Reshaping a minibinder against the ferric uptake regulator

The target is the bacterial ferric uptake regulation protein: MKENLEKLNRYIDLKGLRHSTSREQIAKVFFKTQDHITVEALLDEVRKINAKIGLATVYRTLNLLQECGLAMKRDFDTGTVTFEPYSDAHHDHLICTNCGEIIEFFSDDLEKLQDKIAKKYGFVLTDHKMELYGHCKNCS

The starting design is an 82-residue minibinder: GRPRLSARARVLPDGRVQADLYADGRRVARMRKRYPGPYDRRVQLLAFVKLPRNLDAFALVNVHRYRDGRAEIDVRLVARER

The two are predicted to dock like this:
Amino acid sequence: MKENLEKLNRYIDLKGLRHSTSREQIAKVFFKTQDHITVEALLDEVRKINAKIGLATVYRTLNLLQECGLAMKRDFDTGTVTFEPYSDAHHDHLICTNCGEIIEFFSDDLEKLQDKIAKKYGFVLTDHKMELYGHCKNCS
Amino acid sequence: GRPRLSARARVLPDGRVQADLYADGRRVARMRKRYPGPYDRRVQLLAFVKLPRNLDAFALVNVHRYRDGRAEIDVRLVARER
């Protein structure tokens, strides 16, 4: 968290932008999520500590975070757009088609199975993307 | 004027990712990072660099290494006078 806020502040200085209490509050809440979050959900969380923050400010902050490499935008087939803090670690996704909940997972066994299947059919894998759609425990 | 900025990145034989930042053809920064897995990972290297003529730069390099050894490289460079 502290390192990411420092990187953001250095990027803000480089862009010639003024520091903003609202932007800092949004960034702090965002980095605590450790997970996918929509703009609306982030707004709701930030408003718990600053009720005057508007949607546009949240969106602008997320765009700045993307510009400096601290956030990743995801556009899933459900039409849901989410943001997550950047991480080198790769994750696959479970997506609830009812409420939009997103669960990140990684399975080494699944990765090995993908390689085994590819070898069986003479493929050299170059990439994969796996999104599993269904209903979460709250919606099932 | 402003110096011409560019960046190059590559995967080294030992599997590390190396990114170099150039100003007017001269290397002004070099970044290296261990690629975190054998495949299908995105690695990010970034640097804030002070350049001549009162210029600051930000370089962001994203590298995605495929299992066949190919790499996809995205570079973003932003510069501003101090």
């Amino acid at each position: 968290m502290k390192e990411n806020l420092e990187k953001l502040n250095r990027y803000i200085d480089l862009k010639g932008l003024r520091h903003s209490t609202s932007r800092e509050q949004i960034a702090k809440v965002f980095f605590k999520t450790q997970d996918h979050i929509t703009v609306e959900a982030l707004l709701d969380e930030v408003r718990k500590i600053n009720a005057k923050i508007g949607l546009a400010t949240v969106y602008r902050t997320l765009n700045l975070l993307q510009e400096c490499g601290l956030a990743m935008k995801r556009d899933f087939d459900t039409g849901t757009v989410t943001f997550e803090p950047y991480s080198d670690a790769h994750h696959d996704h479970l997506i609830c088609t009812n409420c939009g909940e997103i669960i990140e997972f990684f399975s080494d066994d699944l990765e090995k199975l993908q390689d085994k299947i590819a070898k069986k059919y003479g493929f050299v894998l170059t990439d994969h993307k796996m999104e599993l759609y269904g209903h979460c425990k709250n919606c099932s | 004027g402003r110096p011409r900025l560019s960046a190059r990145a590559r995967v080294l034989p030992d599997g590390r990712v190396q990114a170099d930042l150039y100003a007017d053809g001269r290397r002004v920064a070099r970044m290296r990072k261990r690629y975190p897995g054998p495949y299908d990972r995105r690695v990010q290297l970034l640097a804030f660099v002070k350049l001549p003529r009162n210029l600051d730069a930000f370089a962001l390099v994203n590298v995605h290494r495929y299992r066949d050894g190919r790499a996809e490289i995205d570079v973003r460079l932003v510069a501003r006078e101090r």

The site has three main parts. Binder residues L46, F48, F58, V78 and R80 lie along a target helix carrying K7, R10, Y11 and L14. In the middle, the binder's Q44 meets target G69, Y86 and D88, while its K33 forms a salt bridge with that aspartate. Further along, the binder's Y39, Y66 and R67 reach an acidic region around target E111, D115 and D127.

All structures and binding effects here are model predictions, and none is an experimental finding. Each mutant is built on the best design so far, the template, and is compared with it.

The first mutant combines D40->E and F58->L. Loop residue D40 only brushes target H90, while strand residue F58 rests against target Y11, L14 and C68. There is reason to expect much weaker binding, so the template stays. No reliable bound arrangement emerges. Leucine may cover this hydrophobic patch less well than a ring, though the two mutations cannot be separated.

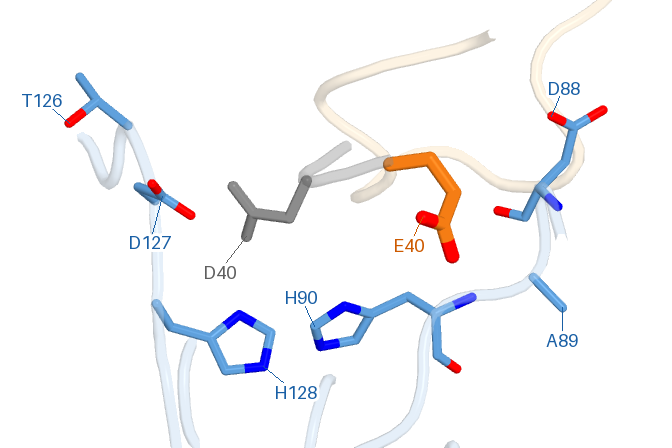
D40->E overlaid on the template's pose near target D88, H90 and D127, with the old side chain gray, the new one orange and target residues blue. Throughout, dashed lines are the polar contacts of just the one model drawn; only those that persist from model to model count as bonds in the text.

Next come R41->I, R42->K and V78->N. R41 has no steady partner, R42 grazes target Y86 and D88, and V78, on the last strand, touches target L14. With these mutations, the complex is predicted to be far less stable, and they are dropped. The binder's placement becomes uncertain, perhaps partly because polar asparagine is a poor neighbor for leucine.

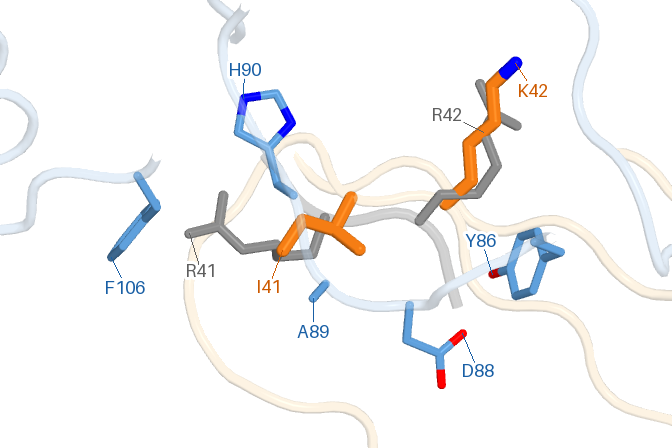
R41->I and R42->K overlaid on the template's pose near target Y86, D88 and H90.

L46->I and V78->L alter strand residues that touch target K7 and L14, respectively. This mutant's predicted grip is tighter, and it becomes the template. I46 only skims target K7, C68 and L70, while L78 reaches both target L14 and K15. Leucine's extra length plausibly improves packing along the helix, but either mutation could be responsible.

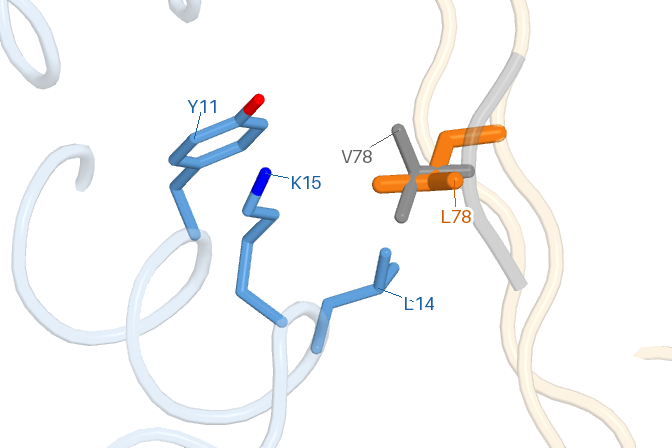
V78->L beside target Y11, L14 and K15.

R41->F, Q44->A and F58->L follow. In the new template, R41 forms a salt bridge with target D115 and touches L125 and T126. Q44 hydrogen-bonds to the backbone of target G69, and F58 covers the hydrophobic patch. The modelled binder holds the target far less firmly, and the template stands. There is no dependable pose, but phenylalanine cannot supply the charge, nor alanine the side-chain hydrogen bond, and both losses may matter.

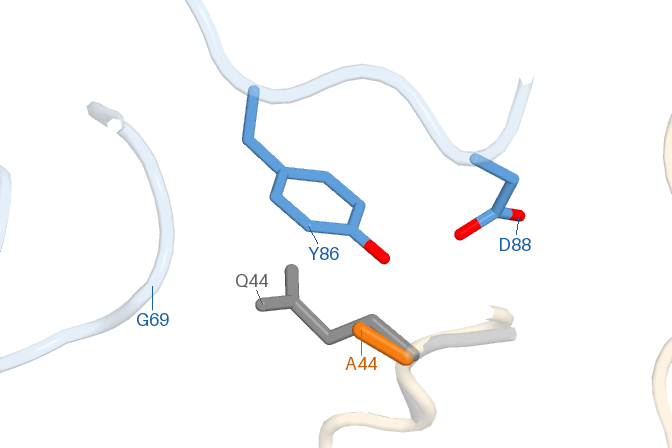
Q44->A overlaid on the template's pose near target G69, Y86 and D88.

Another mutant carries V43->Y, Q44->R and L78->V. V43 leans on target D88, its strand neighbor Q44 on target G69 and Y86, and L78 on the helix. Relative to the template, the predicted association weakens sharply, and the set is discarded. No clear binding mode remains. Valine at 78 was tolerated in the starting design, so crowding by the two larger central residues is a reasonable suspicion.

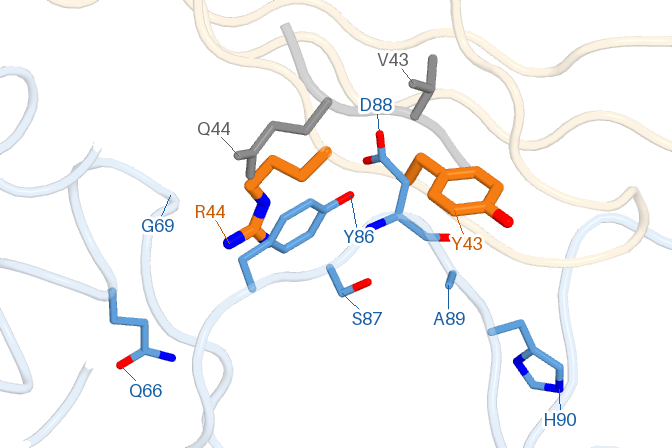
Q44->R and V43->Y overlaid on the template's pose near target G69, Y86 and D88.

R41->F, R42->A and R80->N replace three arginines. R41 pairs with target D115, R42 lightly touches target M72, Y86 and D88, and R80 lies across target L14, K15 and G16. As a binder, this mutant is expected to be far inferior to the template, which stays. Its position is unresolved. It may miss both the charge near the acidic region and the long side chain at the helix end.

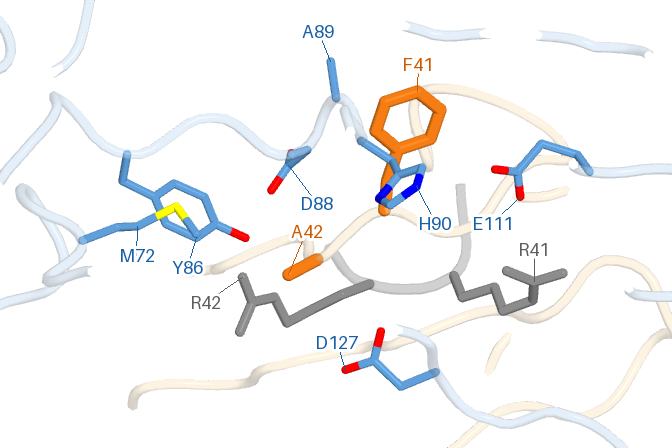
R41->F and R42->A overlaid on the template's pose near target Y86, D88 and E111.

R42->K, Q44->M and R80->F change a light contact near target Y86, the hydrogen-bond partner of target G69 and the residue at the helix end. Binding is expected to be much weaker, so none is kept. The mutant cannot be placed reliably. Methionine is about glutamine's size but lacks its amide, which may be part of the cost.

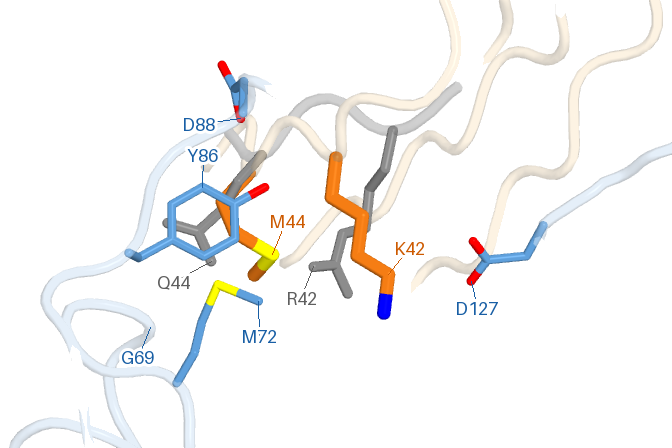
Q44->M and R42->K overlaid on the template's pose near target G69, Y86 and D88.

Next are P36->I, L60->Y and R65->F. Loop residue P36 sits against target D88 and A89, while on a strand L60 meets target G69 and R65 grazes target L125. If the binder acquires all three, the computed complex is much less stable, so the template remains. Y60 still meets G69, but I36 and F65 have no steady partners. Binder R67 gains a salt bridge to target E111, while R41 loses its bridge to D115 and D40 its hydrogen bond to H90. Proline's rigidity may have helped position that binder loop.

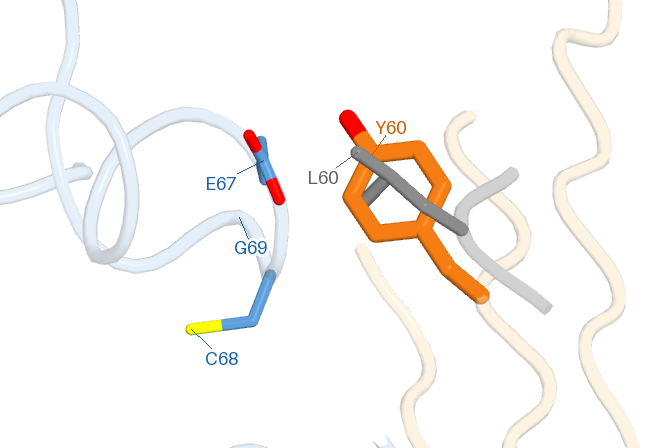
L60->Y beside target E67, C68 and G69.

R41->M, V43->A and R80->I act on the partners of target D115, D88 and the helix end, respectively. The predicted grip is far looser, and the mutant is set aside. With no trustworthy pose, one can only infer that these nonpolar replacements lack the charge or reach of the originals.

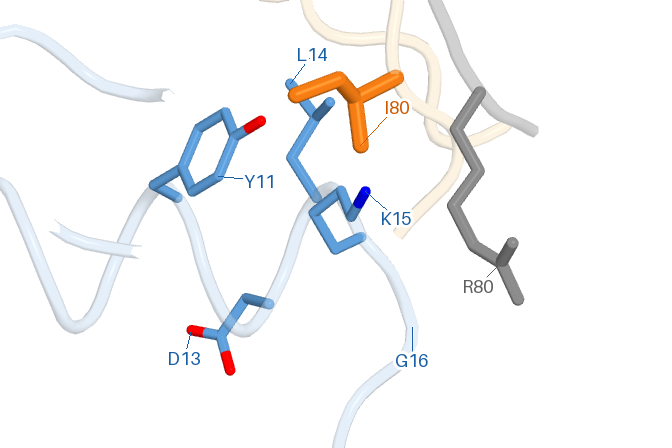
R80->I overlaid on the template's pose near target L14, K15 and G16.

R67->M and E72->Q neutralize two charges. Loop residue R67 forms a salt bridge with target D115, and E72 just reaches target T126. The modelled binder holds the target about as firmly, and the template is unchanged. M67 still lies against D115, though binder L78 loses touch with target K15. This salt bridge appears dispensable, possibly because R41 also pairs with D115.

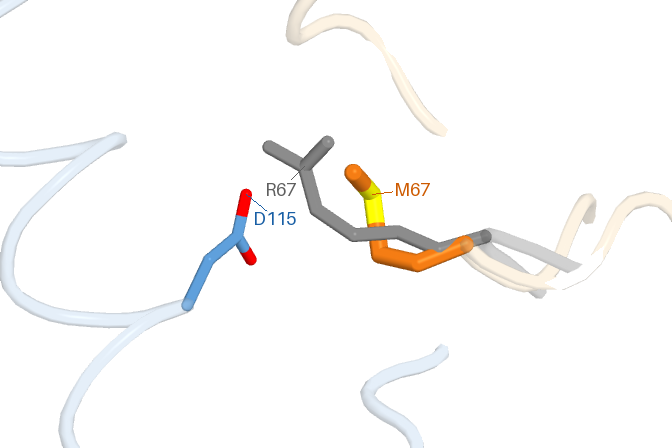
R67->M beside target D115.

R67->A and L78->I change that same partner of D115 and the leucine on target L14 and K15. Compared with the template, the computed association is greatly weakened, and both are dropped. No convincing pose is found. Alanine may be too short to preserve the packing that methionine kept, and isoleucine, branched near the backbone like valine, may fit the helix less well.

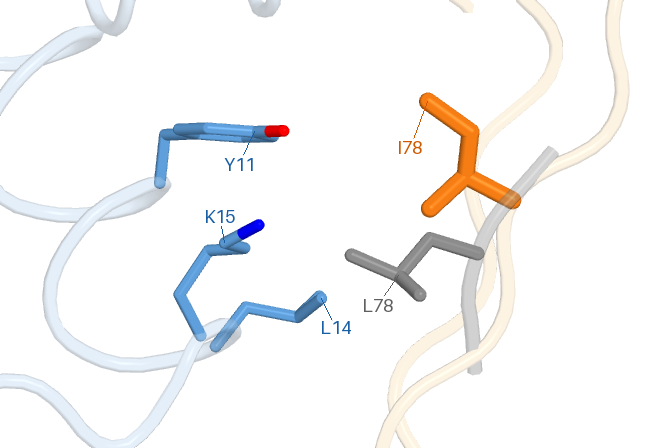
L78->I overlaid on the template's pose near target Y11, L14 and K15.

Y39->R, F58->I and R70->S come next. Loop residue Y39 nestles among target F106, D108, E111 and K112, F58 covers the hydrophobic patch, and R70 brushes target V124. The prediction makes this binder far inferior, so the template stays. Its bound arrangement is unclear. Removing two well-packed rings is a likely cause, even though arginine's charge might seem suited to the nearby acids.

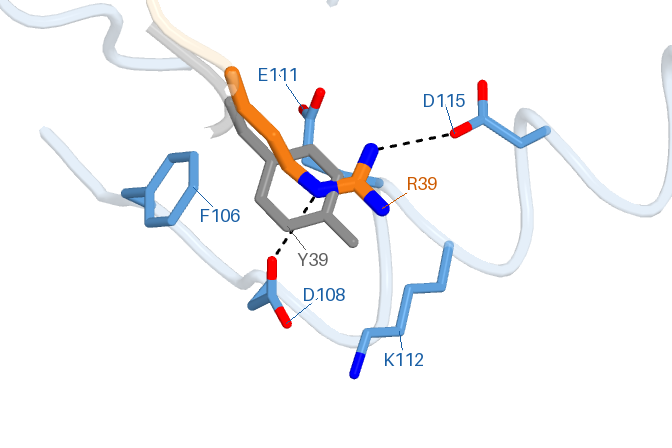
Y39->R among target F106, D108, E111 and K112.

R65->Q and R80->P replace a marginal contact with target L125 and a broader one with target L14, K15 and G16. There is reason to expect far weaker binding, and the pair is rejected. The binder has no well-defined placement. Proline lacks arginine's reach and tends to distort strands, making it the likelier culprit.

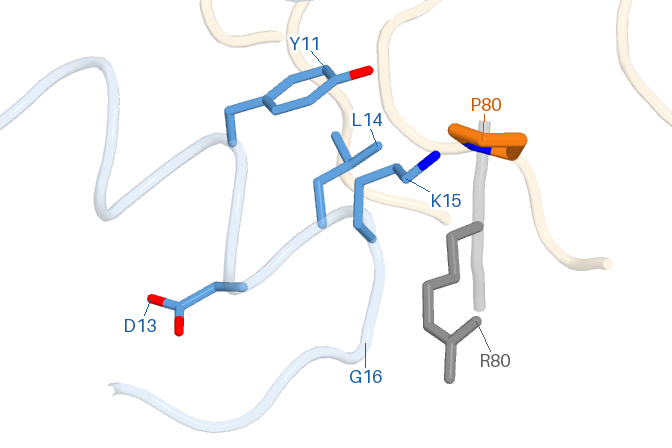
R80->P overlaid on the template's pose near target L14, K15 and G16.

Another mutant brings F48->M, R65->D and Y66->F. F48 lies on target K7, R10 and Y11, R65 skims target L125, and Y66 touches target V124 and T126. With these changes, the complex is predicted to be much less stable, and the template stands. M48 keeps its partners and adds a backbone hydrogen bond to R10, F66 keeps only T126, and D65 has no steady contact. Binder R42 gains a salt bridge to target D127, but R41 leaves T126 and Q44 loses its hydrogen bond to G69, losses that may outweigh the gains.

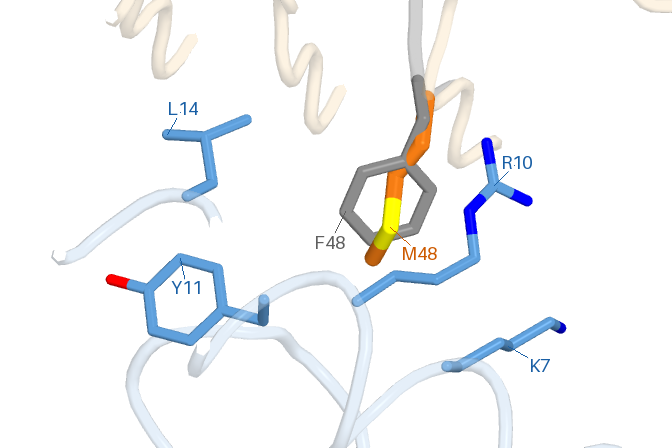
F48->M beside target K7, R10 and Y11.

D40->Y, F48->Y and D56->T follow. D40 hydrogen-bonds to the backbone of target H90, F48 lies on the helix, and D56 grazes target L14. The modelled grip is much looser, so none carries forward. Y40 now rests on target A89 and F106 and T56 on L14, while Y48 loses target K7. The binder's Q44 again loses its bond to G69, R41 leaves target T126, and L78 leaves target K15. New packing seemingly fails to repay the lost hydrogen bonds.

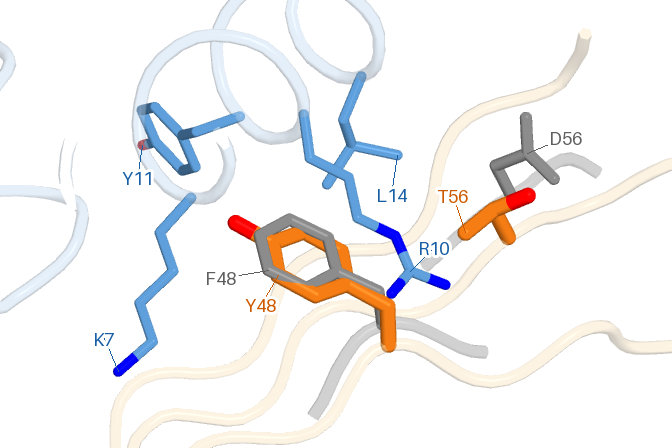
F48->Y and D56->T beside target K7, R10, Y11 and L14.

D56->W, F58->L and R80->V all surround target L14, which D56 touches lightly and the other two more fully. The binder is predicted to hold the target far less firmly, and the template is retained. No reliable pose shows why, but added bulk at 56 apparently cannot make up for smaller residues at 58 and 80.

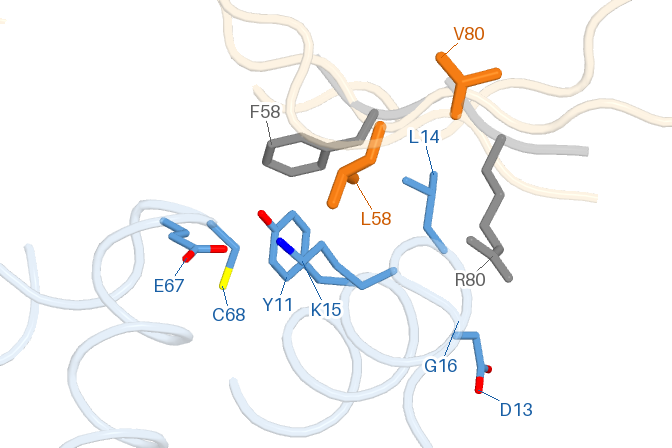
F58->L and R80->V overlaid on the template's pose near target Y11, L14 and C68.

Q44->N, R65->K and R76->K each preserve side-chain chemistry. Q44 spans target G69, Y86 and D88, while R65 and R76 brush target L125 and E67, respectively. Relative to the template, the predicted association weakens, and the mutant is not kept. N44 still bonds to G69, but its backbone bond moves from D88 to Y86. K76 bonds to the backbone of E67, and K65 has no steady partner. The pose shifts, separating binder Y39 from target E111 and K112 and breaking D40's bond to H90. The shorter amide may pull the binder out of register.

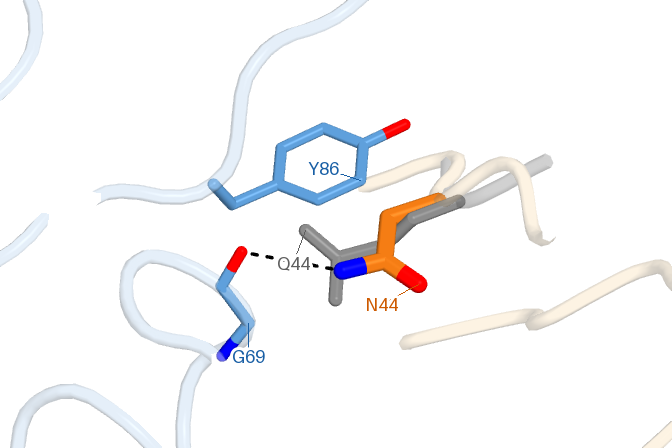
Q44->N near target G69 and Y86, with the template overlaid on the new pose.

R41->E and L60->Y reverse the charge facing target D115 and enlarge the residue on target G69. This binder is expected to be inferior to the template, which stays. Y60 keeps its contact, and binder R67 gains a salt bridge to target E111, but E41 sits close to target D127. Repulsion between the two acids probably contributes.

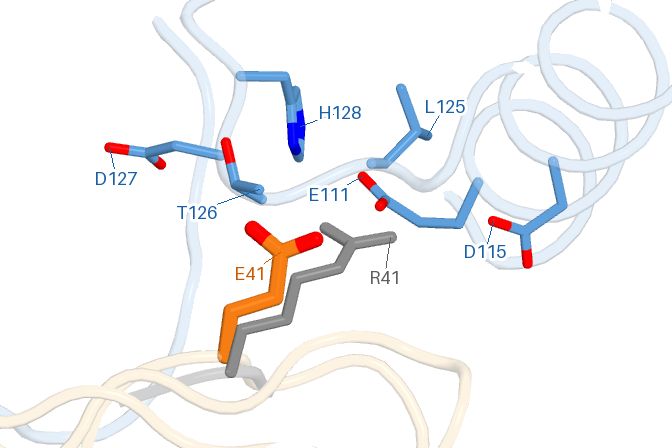
R41->E near target E111, D115 and D127.

V17->A, N62->R and E72->R change three strand positions. V17 has no steady target contact, N62 skims target Y86, and E72 skims target T126. There is reason to expect stronger binding, and the mutant becomes the template. R62 only grazes target G69 and Y86, and A17 and R72 have no steady partners. Binder R42 now lies against Y86 and hydrogen-bonds to it, while R41 leaves T126. The mutated residues' own contacts do not explain the gain, which may come from R42 or from added positive charge near an acidic surface.

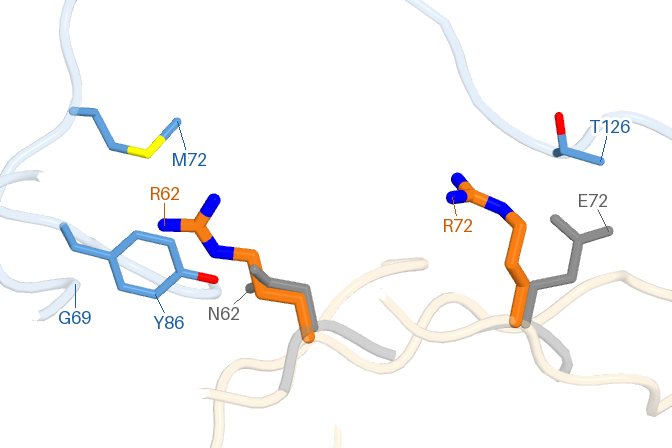
N62->R and E72->R near target G69, Y86 and T126.

The best design carries V17->A, L46->I, N62->R, E72->R and V78->L, and is predicted to bind far better than the start, with a confidently modelled interface: GRPRLSARARVLPDGRAQADLYADGRRVARMRKRYPGPYDRRVQLIAFVKLPRNLDAFALVRVHRYRDGRARIDVRLLARER

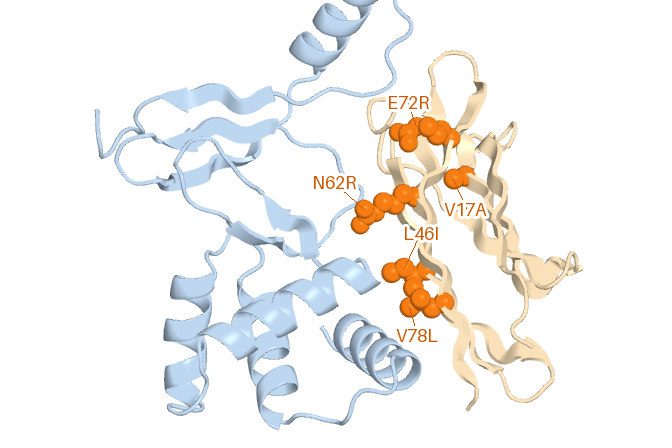
The final complex, with the target pale blue, the binder pale orange and side chains that differ from the start as orange spheres.

Because mutations always came in groups, lessons about single positions are inferences. Along the target's Y11 and L14 helix, the predictions favor broad packing from the binder: phenylalanines at 48 and 58, leucine at 78 and a long arginine at 80. In the middle, they favor glutamine at 44, bonding to the backbone of target G69, supported by R42 on target Y86 and by K33, P36 and V43 around target D88. Toward the acidic region, they favor a binder loop with an aromatic Y39, a D40 that bonds to target H90, and a positive R41 pairing with target E111 and D115. Binder position 67 seems to tolerate losing its charge if it stays long.

The predictions argue against shrinking the residues on the helix, resizing Q44 or removing its amide, placing an acid at 41, or putting proline at 80. They favor keeping those anchors and making adjustments around them.